Client: The target is a HicB-like antitoxin domain protein from the Patescibacteria group: MKRNVSLPVFIIKEQNYFVAYTPALDFAATGDSVESAKKSFSEAVNIFLDEIEEKGTLEEVLQEFGWQKINNTLKPPEVVSQTKETIKIPSFV

The starting binder is a nanobody: QVQLQESGGGLVQAGGSLRLSCAASGSISDLNFMTWYRQAPGKQREWVATMFGSTPLGYASSVEGRFTLSRDNAKNTVYLQMNSLKPEDTAVYYCNLRDRRQSYWGQGTQVTVSS

The two are predicted to dock like this:
């Protein structure tokens, strides 16, 4: 039985392509548009989850990413804040 | 440690075909992203196509319908079949392997398409 789970997804532009990333799985999919990156992300996540379920490692792998079992349901880690922070980086690197 | 070796590049006339190979060696998971990028002189690197595990996920619009990904799991090698090549496909083609946060690059293989 499958159920819907919402994951936080960030869309990052890198050079001439887009990356759909979720910290919930440390998972990054690429495309030449926002929509293609999101499509690749969805397909890859489904393949990944199906594979670890088939191997019987679903709970172990997800808990390694910080998922928790609550009321007999696996819940992804929660993104509680998103901010932009100013940092200093070295020149010439 | 993961090492990637591209091969299959060369000189071909427009309308021709080439098959690029990206062979991965080392300690990697079964489920990873294998992505082809290309870079023409003086331009930024461009995404071409991505495979997750043995499933092609997508192609750049400029190559869709002409390029096809496939994989030989026994050789741990991903292929990019490039048909109906155009001069604008001329570039150094790089394969990238991403396993979670770890990213590895090959040294690239030159593809030159003459008109």
């Amino acid at each position: 039985m499958k159920r819907n789970v919402s994951l936080p997804v960030f869309i990052i532009k890198e050079q001439n392509y887009f990356v759909a990333y979720t910290p919930a799985l440390d998972f990054a999919a690429t495309g030449d548009s926002v929509e293609s990156a999101k499509k690749s992300f969805s397909e890859a996540v489904n393949i990944f989850l199906d594979e670890i379920e088939e191997k019987g490692t679903l709970e172990e792998v997800l808990q390694e990413f910080g998922w928790q079992k609550i009321n007999n349901t696996l819940k992804p880690p929660e993104v509680v804040s998103q901010t932009k922070e100013t940092i200093k980086i070295p020149s010439f690197v | 440690q993961v090492q990637l070796q591209e091969s299959g590049g060369g000189l071909v006339q427009a309308g021709g075909s080439l098959r690029l190979s990206c062979a991965a060696s080392g300690s990697i998971s079964d489920l990873n992203f294998m992505t082809w990028y290309r870079q023409a002189p003086g331009k930024q690197r461009e995404w071409v196509a991505t495979m997750f595990g043995s499933t092609p996920l997508g192609y750049a619009s400029s190559v869709e319908g002409r390029f096809t990904l496939s994989r030989d799991n026994a050789k741990n090698t991903v292929y990019l079949q490039m048909n109906s090549l155009k001069p604008e496909d001329t570039a150094v083609y790089y394969c990238n392997l991403r396993d979670r946060r770890q990213s590895y690059w090959g040294q690239g293989t030159q593809v030159t398409v003459s008109s």

Where do they meet?

Consultant: On a face formed by target strands, including Tyr17 and Asp26 to Gly31, and a helix running through Ser40, Ala44, Ile47 and Phe48. The binder uses all three CDR loops and part of its framework. Numbering is sequential along each chain, not by an antibody scheme. All structures and effects on binding here are computed, not measured.

Client: Each variant is compared with its parent, the best design so far. Is binder mutation F33K tighter, looser or the same?

Consultant: Looser, by prediction. In CDR1, Phe33 rests against the target's Phe27, Ala28, Ala29 and Ala44, while the lysine variant has no reliable pose. Burying a charge in that nonpolar patch is probably costly.

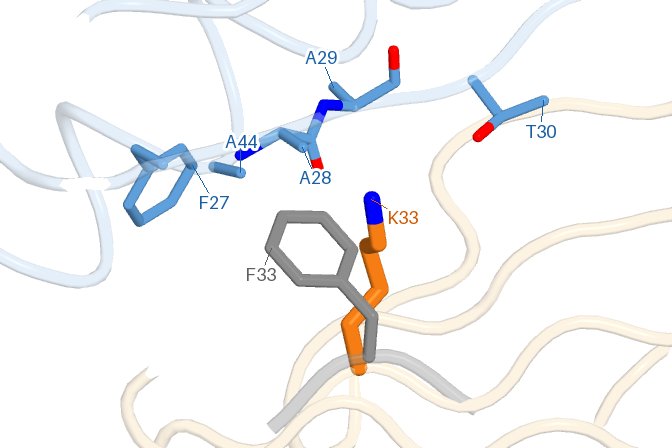
F33K laid onto the parent's pose near target Phe27, Ala28 and Ala44, with the old side chain gray, the new one orange and target residues blue. Throughout, dashed lines are the polar contacts of just the one model drawn; the text goes by what most predictions agree on, which may be fewer bonds.

Client: Does F33M/S54D gain or lose affinity?

Consultant: It gains predicted affinity and becomes the parent. Met33 keeps target Phe27, Ala28 and Ala29 but releases Ala44, and position 54 makes no lasting contact before or after. Binder Arg45 adds a backbone hydrogen bond with target Asn16, while binder Arg100 loses a salt bridge and Arg101 a hydrogen bond. Flexible methionine may fit more easily, though this pair cannot establish that.

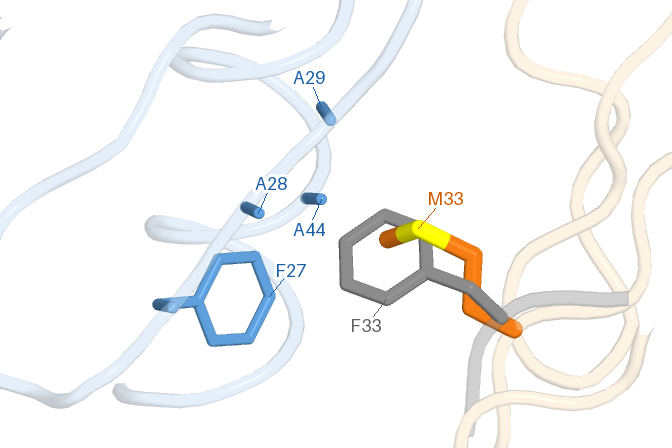
F33M beside target Phe27, Ala28, Ala29 and Ala44.

Client: Does L57F/R101L improve recognition?

Consultant: No, predicted recognition is far worse. Binder Leu57 lies against target Ser40, Glu43 and Ala44, and Arg101 grazes Asp26. The variant has no dependable pose. A ring might crowd the helix, and leucine cannot pair with an acid, but either could be responsible.

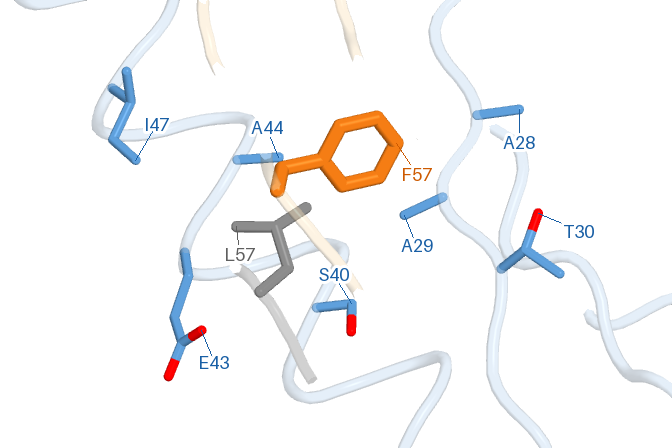
L57F near target Ser40, Glu43, Ala44 and Ile47.

Client: Does R100H bind more or less avidly?

Consultant: About equally, by prediction, so the parent stays. Both arginine and histidine lean on target Phe48 and Phe65, which suggests this CDR3 contact doesn't need a full positive charge.

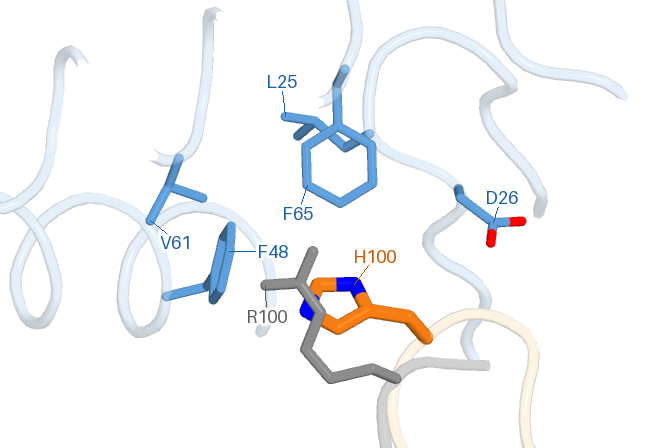
R100H beside target Phe48 and Phe65.

Client: Is binding preserved, improved or reduced with G58R/R101Q?

Consultant: Reduced, in the model. Gly58 only brushes target Ser40, whereas Arg58 reaches Ser36 but sits near Lys39, where like charges may repel. Gln101 turns a faint touch on target Asp26 into hydrogen bonds with it and Tyr21. Meanwhile, the binder's framework loses contacts with target Gln15 and Asn16.

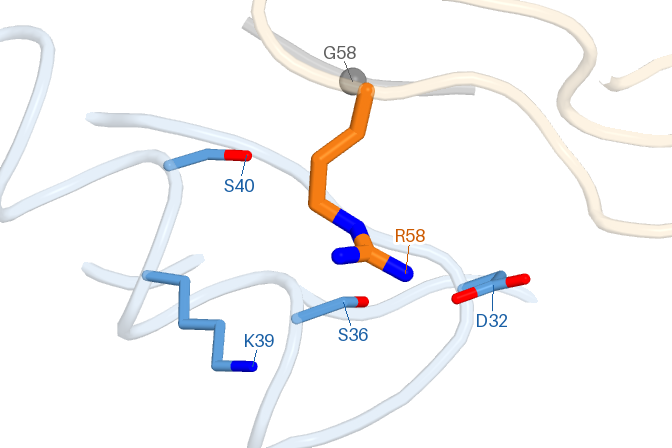
G58R near target Ser36, Lys39 and Ser40.

Client: What is the verdict on M33Y?

Consultant: Much looser, as predicted. Methionine's fit against target Phe27, Ala28 and Ala29 gives way to an uncertain pose. The patch accommodates phenylalanine in the starting design, so tyrosine's hydroxyl may lack room or a partner.

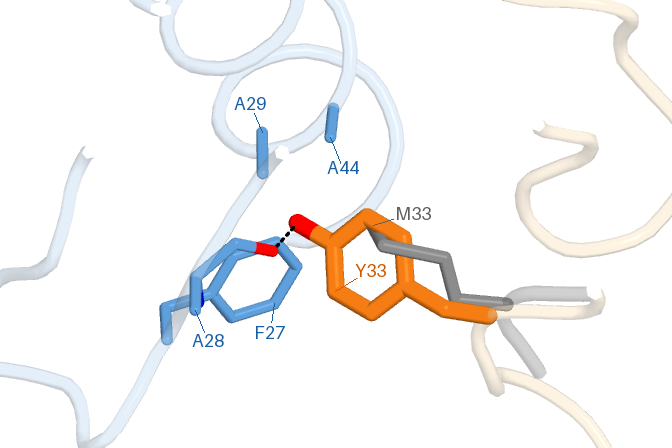
M33Y beside target Phe27, Ala28, Ala29 and Ala44.

Client: How does L31F affect affinity?

Consultant: It loses a great deal of predicted affinity. Phe31 keeps leucine's contacts with target Phe48 and Glu51 and adds Ile52, but binder Arg45 loses its packing on Gln15 and backbone bond with Asn16. The local contacts don't explain the drop, though the ring might shift the whole binder.

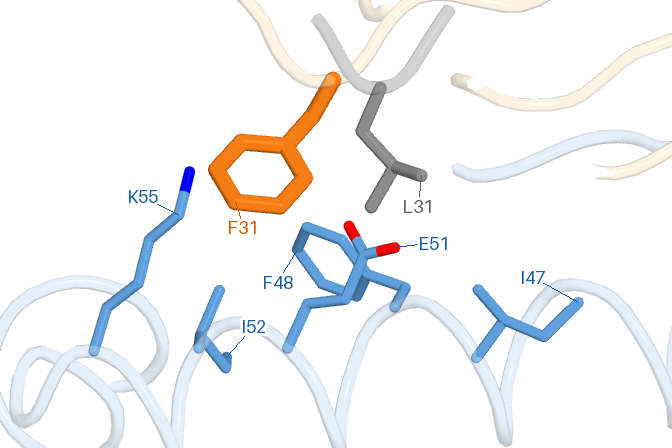
L31F near target Phe48, Glu51 and Ile52.

Client: Is the target recognized better with T50I/R100Y?

Consultant: No, computed recognition worsens greatly. In the parent, Thr50 skims target Thr30 and Arg100 rests on Phe48 and Phe65. The variant cannot be placed with confidence, so neither mutation can be singled out.

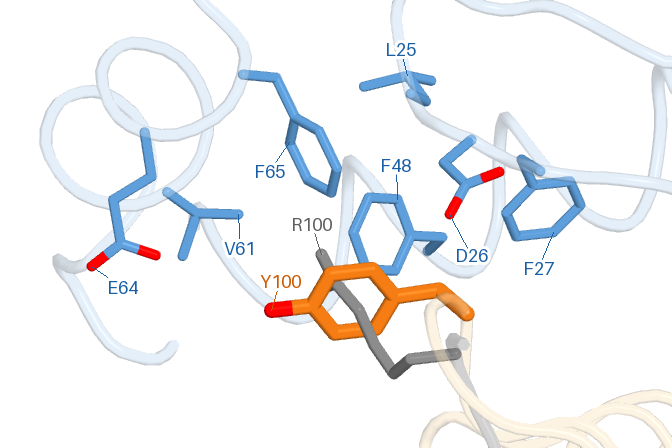
R100Y near target Phe48, Glu64 and Phe65.

Client: Is F52Y more or less avid?

Consultant: More avid, by prediction, and it is the new parent. Both rings at this CDR2 position nestle among target Phe27, Ala44, Ile47 and Phe48, a hydrophobic pocket well suited to an aromatic. No new hydrogen bond appears, so the contacts leave the hydroxyl's benefit unexplained.

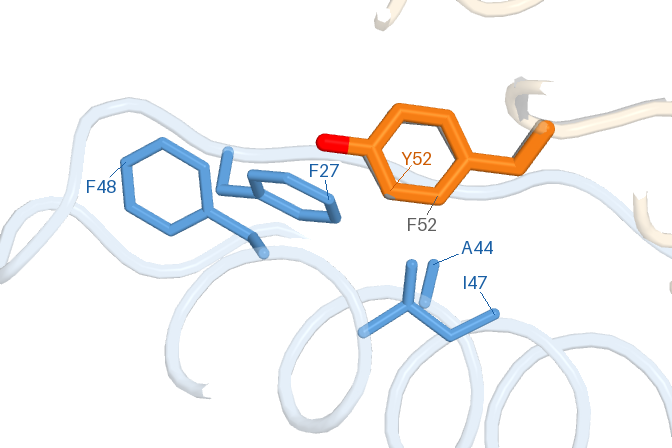
F52Y among target Phe27, Ala44, Ile47 and Phe48.

Client: What happens to binding with Y52W/T55H/L57A?

Consultant: It is sharply reduced in the prediction. Binder Tyr52 occupies the pocket, Thr55 touches target Ile47, and Leu57 covers Ser40, Glu43 and Ala44. Changing all three leaves no trustworthy pose. Tryptophan may be too large, or alanine too small.

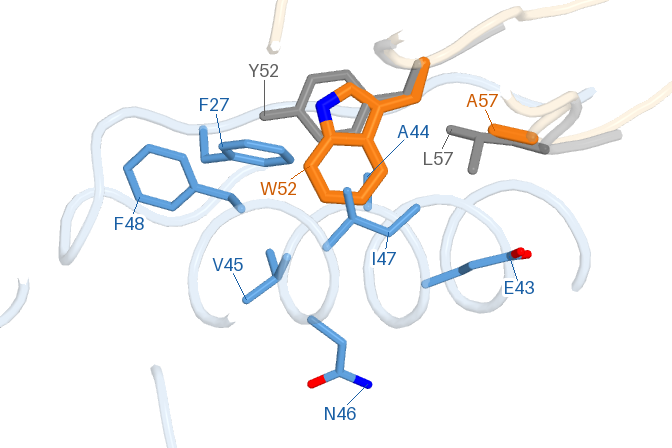
Y52W and L57A laid onto the parent's pose near target Phe27, Glu43, Ala44 and Ile47.

Client: Tighter, looser or the same with M33F?

Consultant: Looser, as modelled. Met33 now touches only target Phe27. Phenylalanine adds Ala28, Ala29 and Ala44, yet binder Arg45 stops packing against target Tyr17. This isolates an advantage for methionine in this parent, perhaps because a pliable chain lets the rest of the interface settle.

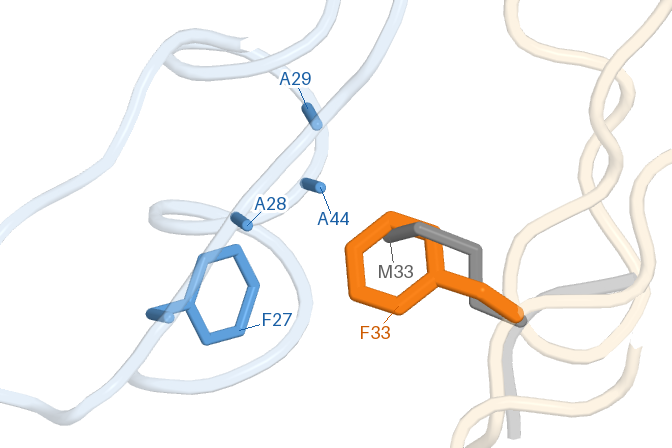
M33F beside target Phe27, Ala28, Ala29 and Ala44.

Client: Is affinity gained or lost with Y52G?

Consultant: Much of the predicted affinity is lost, and the pose becomes uncertain. Glycine has no side chain to put among target Phe27, Ala44, Ile47 and Phe48, so it presumably leaves the pocket empty and the loop floppier.

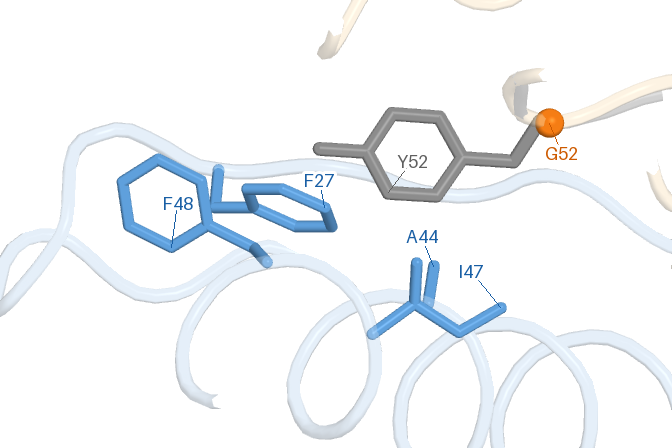
Y52G laid onto the parent's pose among target Phe27, Ala44, Ile47 and Phe48.

Client: Does M33W/T55N help recognition?

Consultant: No, recognition is expected to be much poorer. The parent sets Met33 against target Phe27 and Thr55 against Ile47, but the variant finds no convincing pose. Tryptophan would fit the pattern of rings faring worse at 33, although asparagine also removes threonine's methyl group.

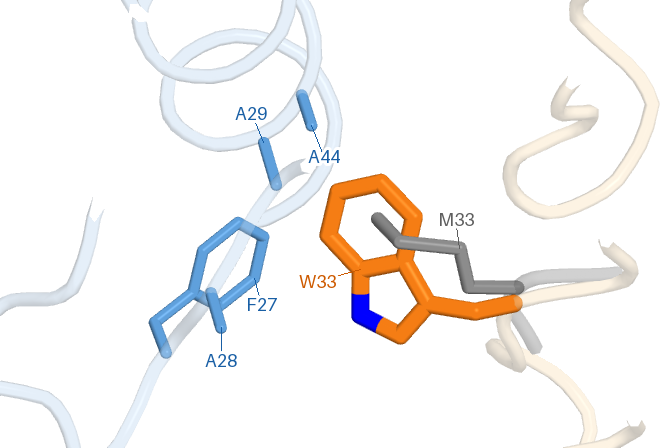
M33W beside target Phe27, Ala28, Ala29 and Ala44.

Client: How avidly does L31F/L57V bind?

Consultant: Less avidly, by prediction. Leu31 touches target Ile47, Phe48 and Glu51, while Phe31 keeps only Glu51. Val57 retains Glu43 and Ala44 and trades packing on Ser40 for a backbone hydrogen bond. Binder Arg100 regains its salt bridge with target Glu64. L31F also fares poorly alone, making it the likelier cause.

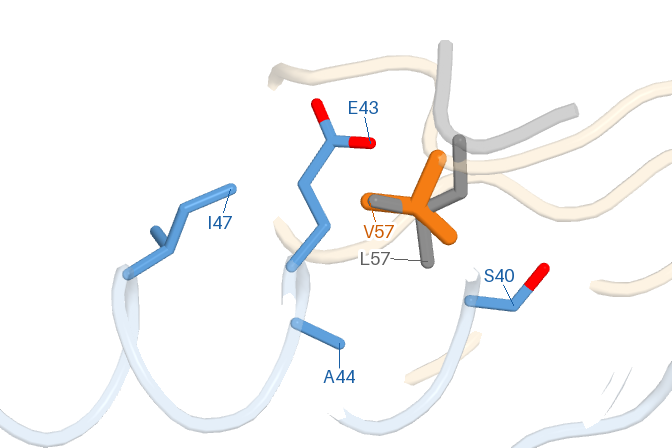
L57V near target Ser40, Glu43 and Ala44.

Client: Does Y52S/L57R/R100K preserve, improve or reduce binding?

Consultant: It greatly reduces computed binding, with no reliable pose. Serine replaces the pocket's ring, arginine replaces the leucine on the target helix, and lysine replaces an arginine that just grazes target Asp26, Val61 and Phe65. Losing the ring is a plausible cause, but isn't isolated here.

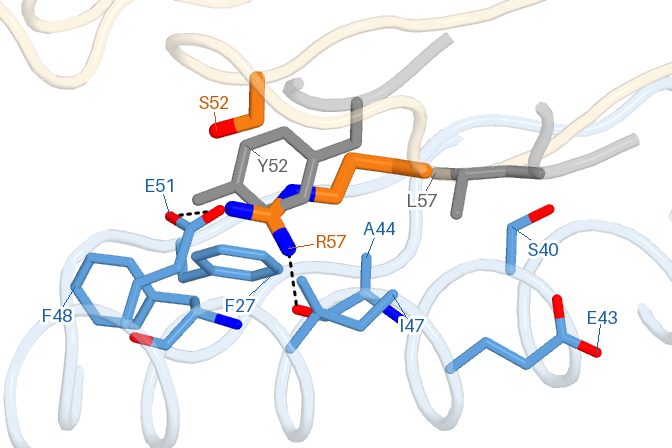
L57R and Y52S near target Phe27, Ser40, Glu43, Ala44 and Phe48.

Client: And the verdict on Y52I?

Consultant: Far looser, in the prediction, and the binder's placement is uncertain. Hydrophobicity alone seems insufficient: a short, branched chain probably cannot span target Phe27, Ala44, Ile47 and Phe48 as a flat ring does.

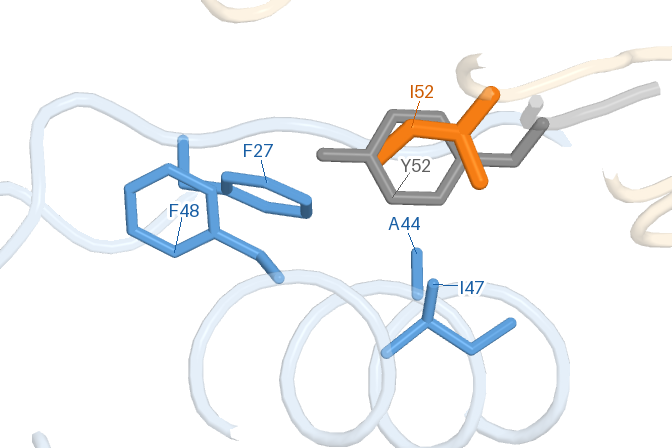
Y52I among target Phe27, Ala44, Ile47 and Phe48.

Client: Which way does affinity move with M33V/Y52M?

Consultant: Predicted affinity falls steeply. Val33 still touches target Phe27, while Met52 keeps Ala44, Ile47 and Phe48 but misses Phe27. Contacts shift elsewhere: binder Asp30 gains a salt bridge with target Lys55, but hydrogen bonds to target Asn16 and Asp32 go. The missing ring may matter, though valine could contribute.

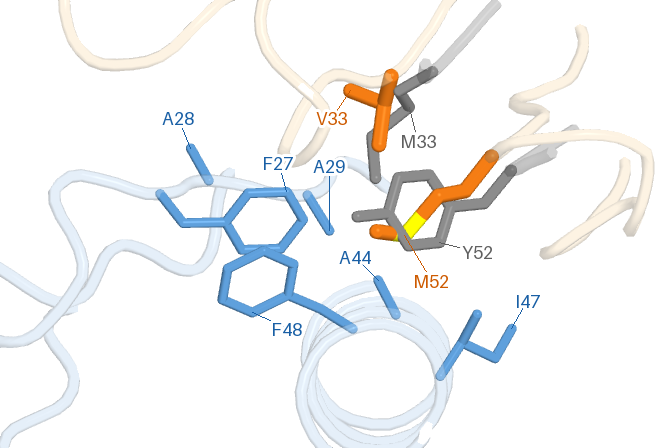
Y52M and M33V near target Phe27, Ala44, Ile47 and Phe48.

Client: Does L57I/G58N/R98K give better recognition?

Consultant: Yes, predicted recognition improves, making this the parent. Ile57 keeps target Ser40 and Glu43 but leaves Ala44. Where glycine makes no steady contact, Asn58 hydrogen-bonds to target Ser36, including its backbone, and to Ser40. Lys98 just reaches Ala28, whereas arginine has no lasting partner. A neutral amide suits those serines and may explain the gain, but no variant separates the three mutations.

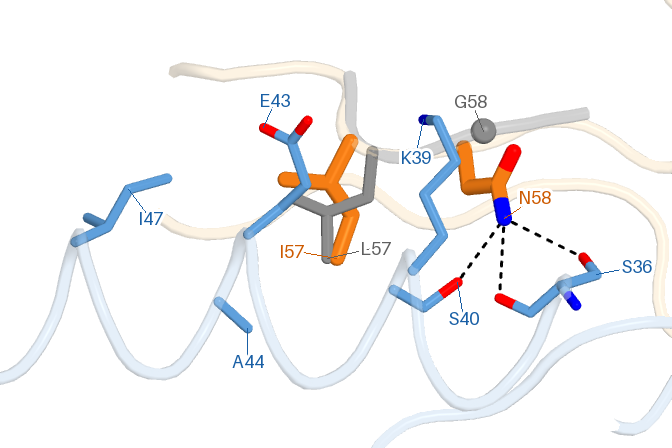
L57I and G58N near target Ser36, Ser40 and Glu43.

Client: Is I57G/R101G more or less avid than that?

Consultant: Far less avid, as computed, with no dependable pose. The glycines remove both Ile57's packing against target Ser40 and Glu43 and Arg101's salt bridge with Asp26. Either loss, or added loop flexibility, could account for it.

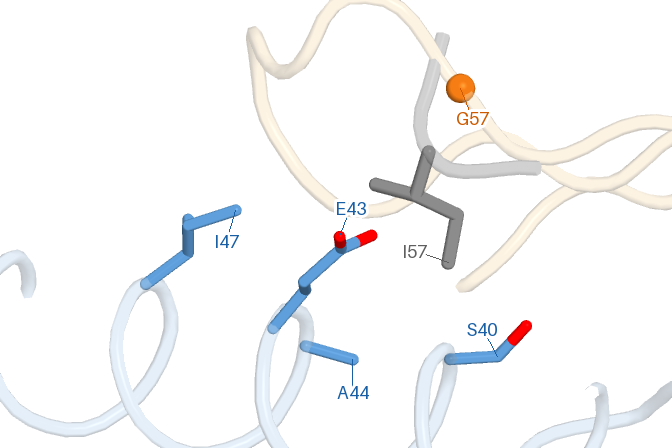
I57G near target Ser40, Glu43, Ala44 and Ile47.

Client: Which design is best overall?

Consultant: The one carrying F33M/F52Y/S54D/L57I/G58N/R98K. It has a confidently modelled interface and is predicted to bind far better than the start. Its sequence is: QVQLQESGGGLVQAGGSLRLSCAASGSISDLNMMTWYRQAPGKQREWVATMYGDTPINYASSVEGRFTLSRDNAKNTVYLQMNSLKPEDTAVYYCNLKDRRQSYWGQGTQVTVSS

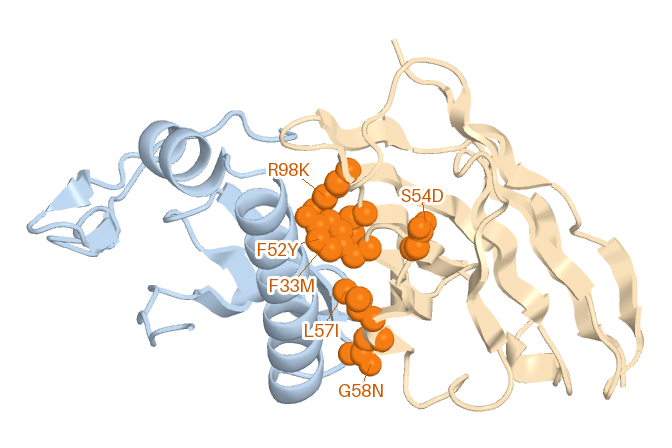
The whole final complex, with the target pale blue, the binder pale orange and side chains that differ from the start as orange spheres.

Client: What does this target want from a binder?

Consultant: The predictions favor a single aromatic ring at binder position 52, preferably tyrosine, among target Phe27, Ala44, Ile47 and Phe48. Beside it they favor flexible methionine at 33 against Phe27, and leucine over phenylalanine at 31. Along the target helix, the best design has threonine at 55, a medium aliphatic chain at 57 and asparagine at 58 facing the serines, though that evidence comes from combined mutations.

It also keeps binder Arg101 paired with target Asp26, and framework residues Tyr37, Gln44, Arg45, Trp47 and Ser61 against target Gln15 to Tyr17 and Thr30 to Asp32. The framework residues are never mutated here, but several weaker variants lose some of their contacts.

The predictions argue against lysine or rings at 33, removing the ring at 52 and, less certainly, glycine at 57 and 101 or a positive charge near target Lys39. Extra contacts at one position do not by themselves bring better predicted binding.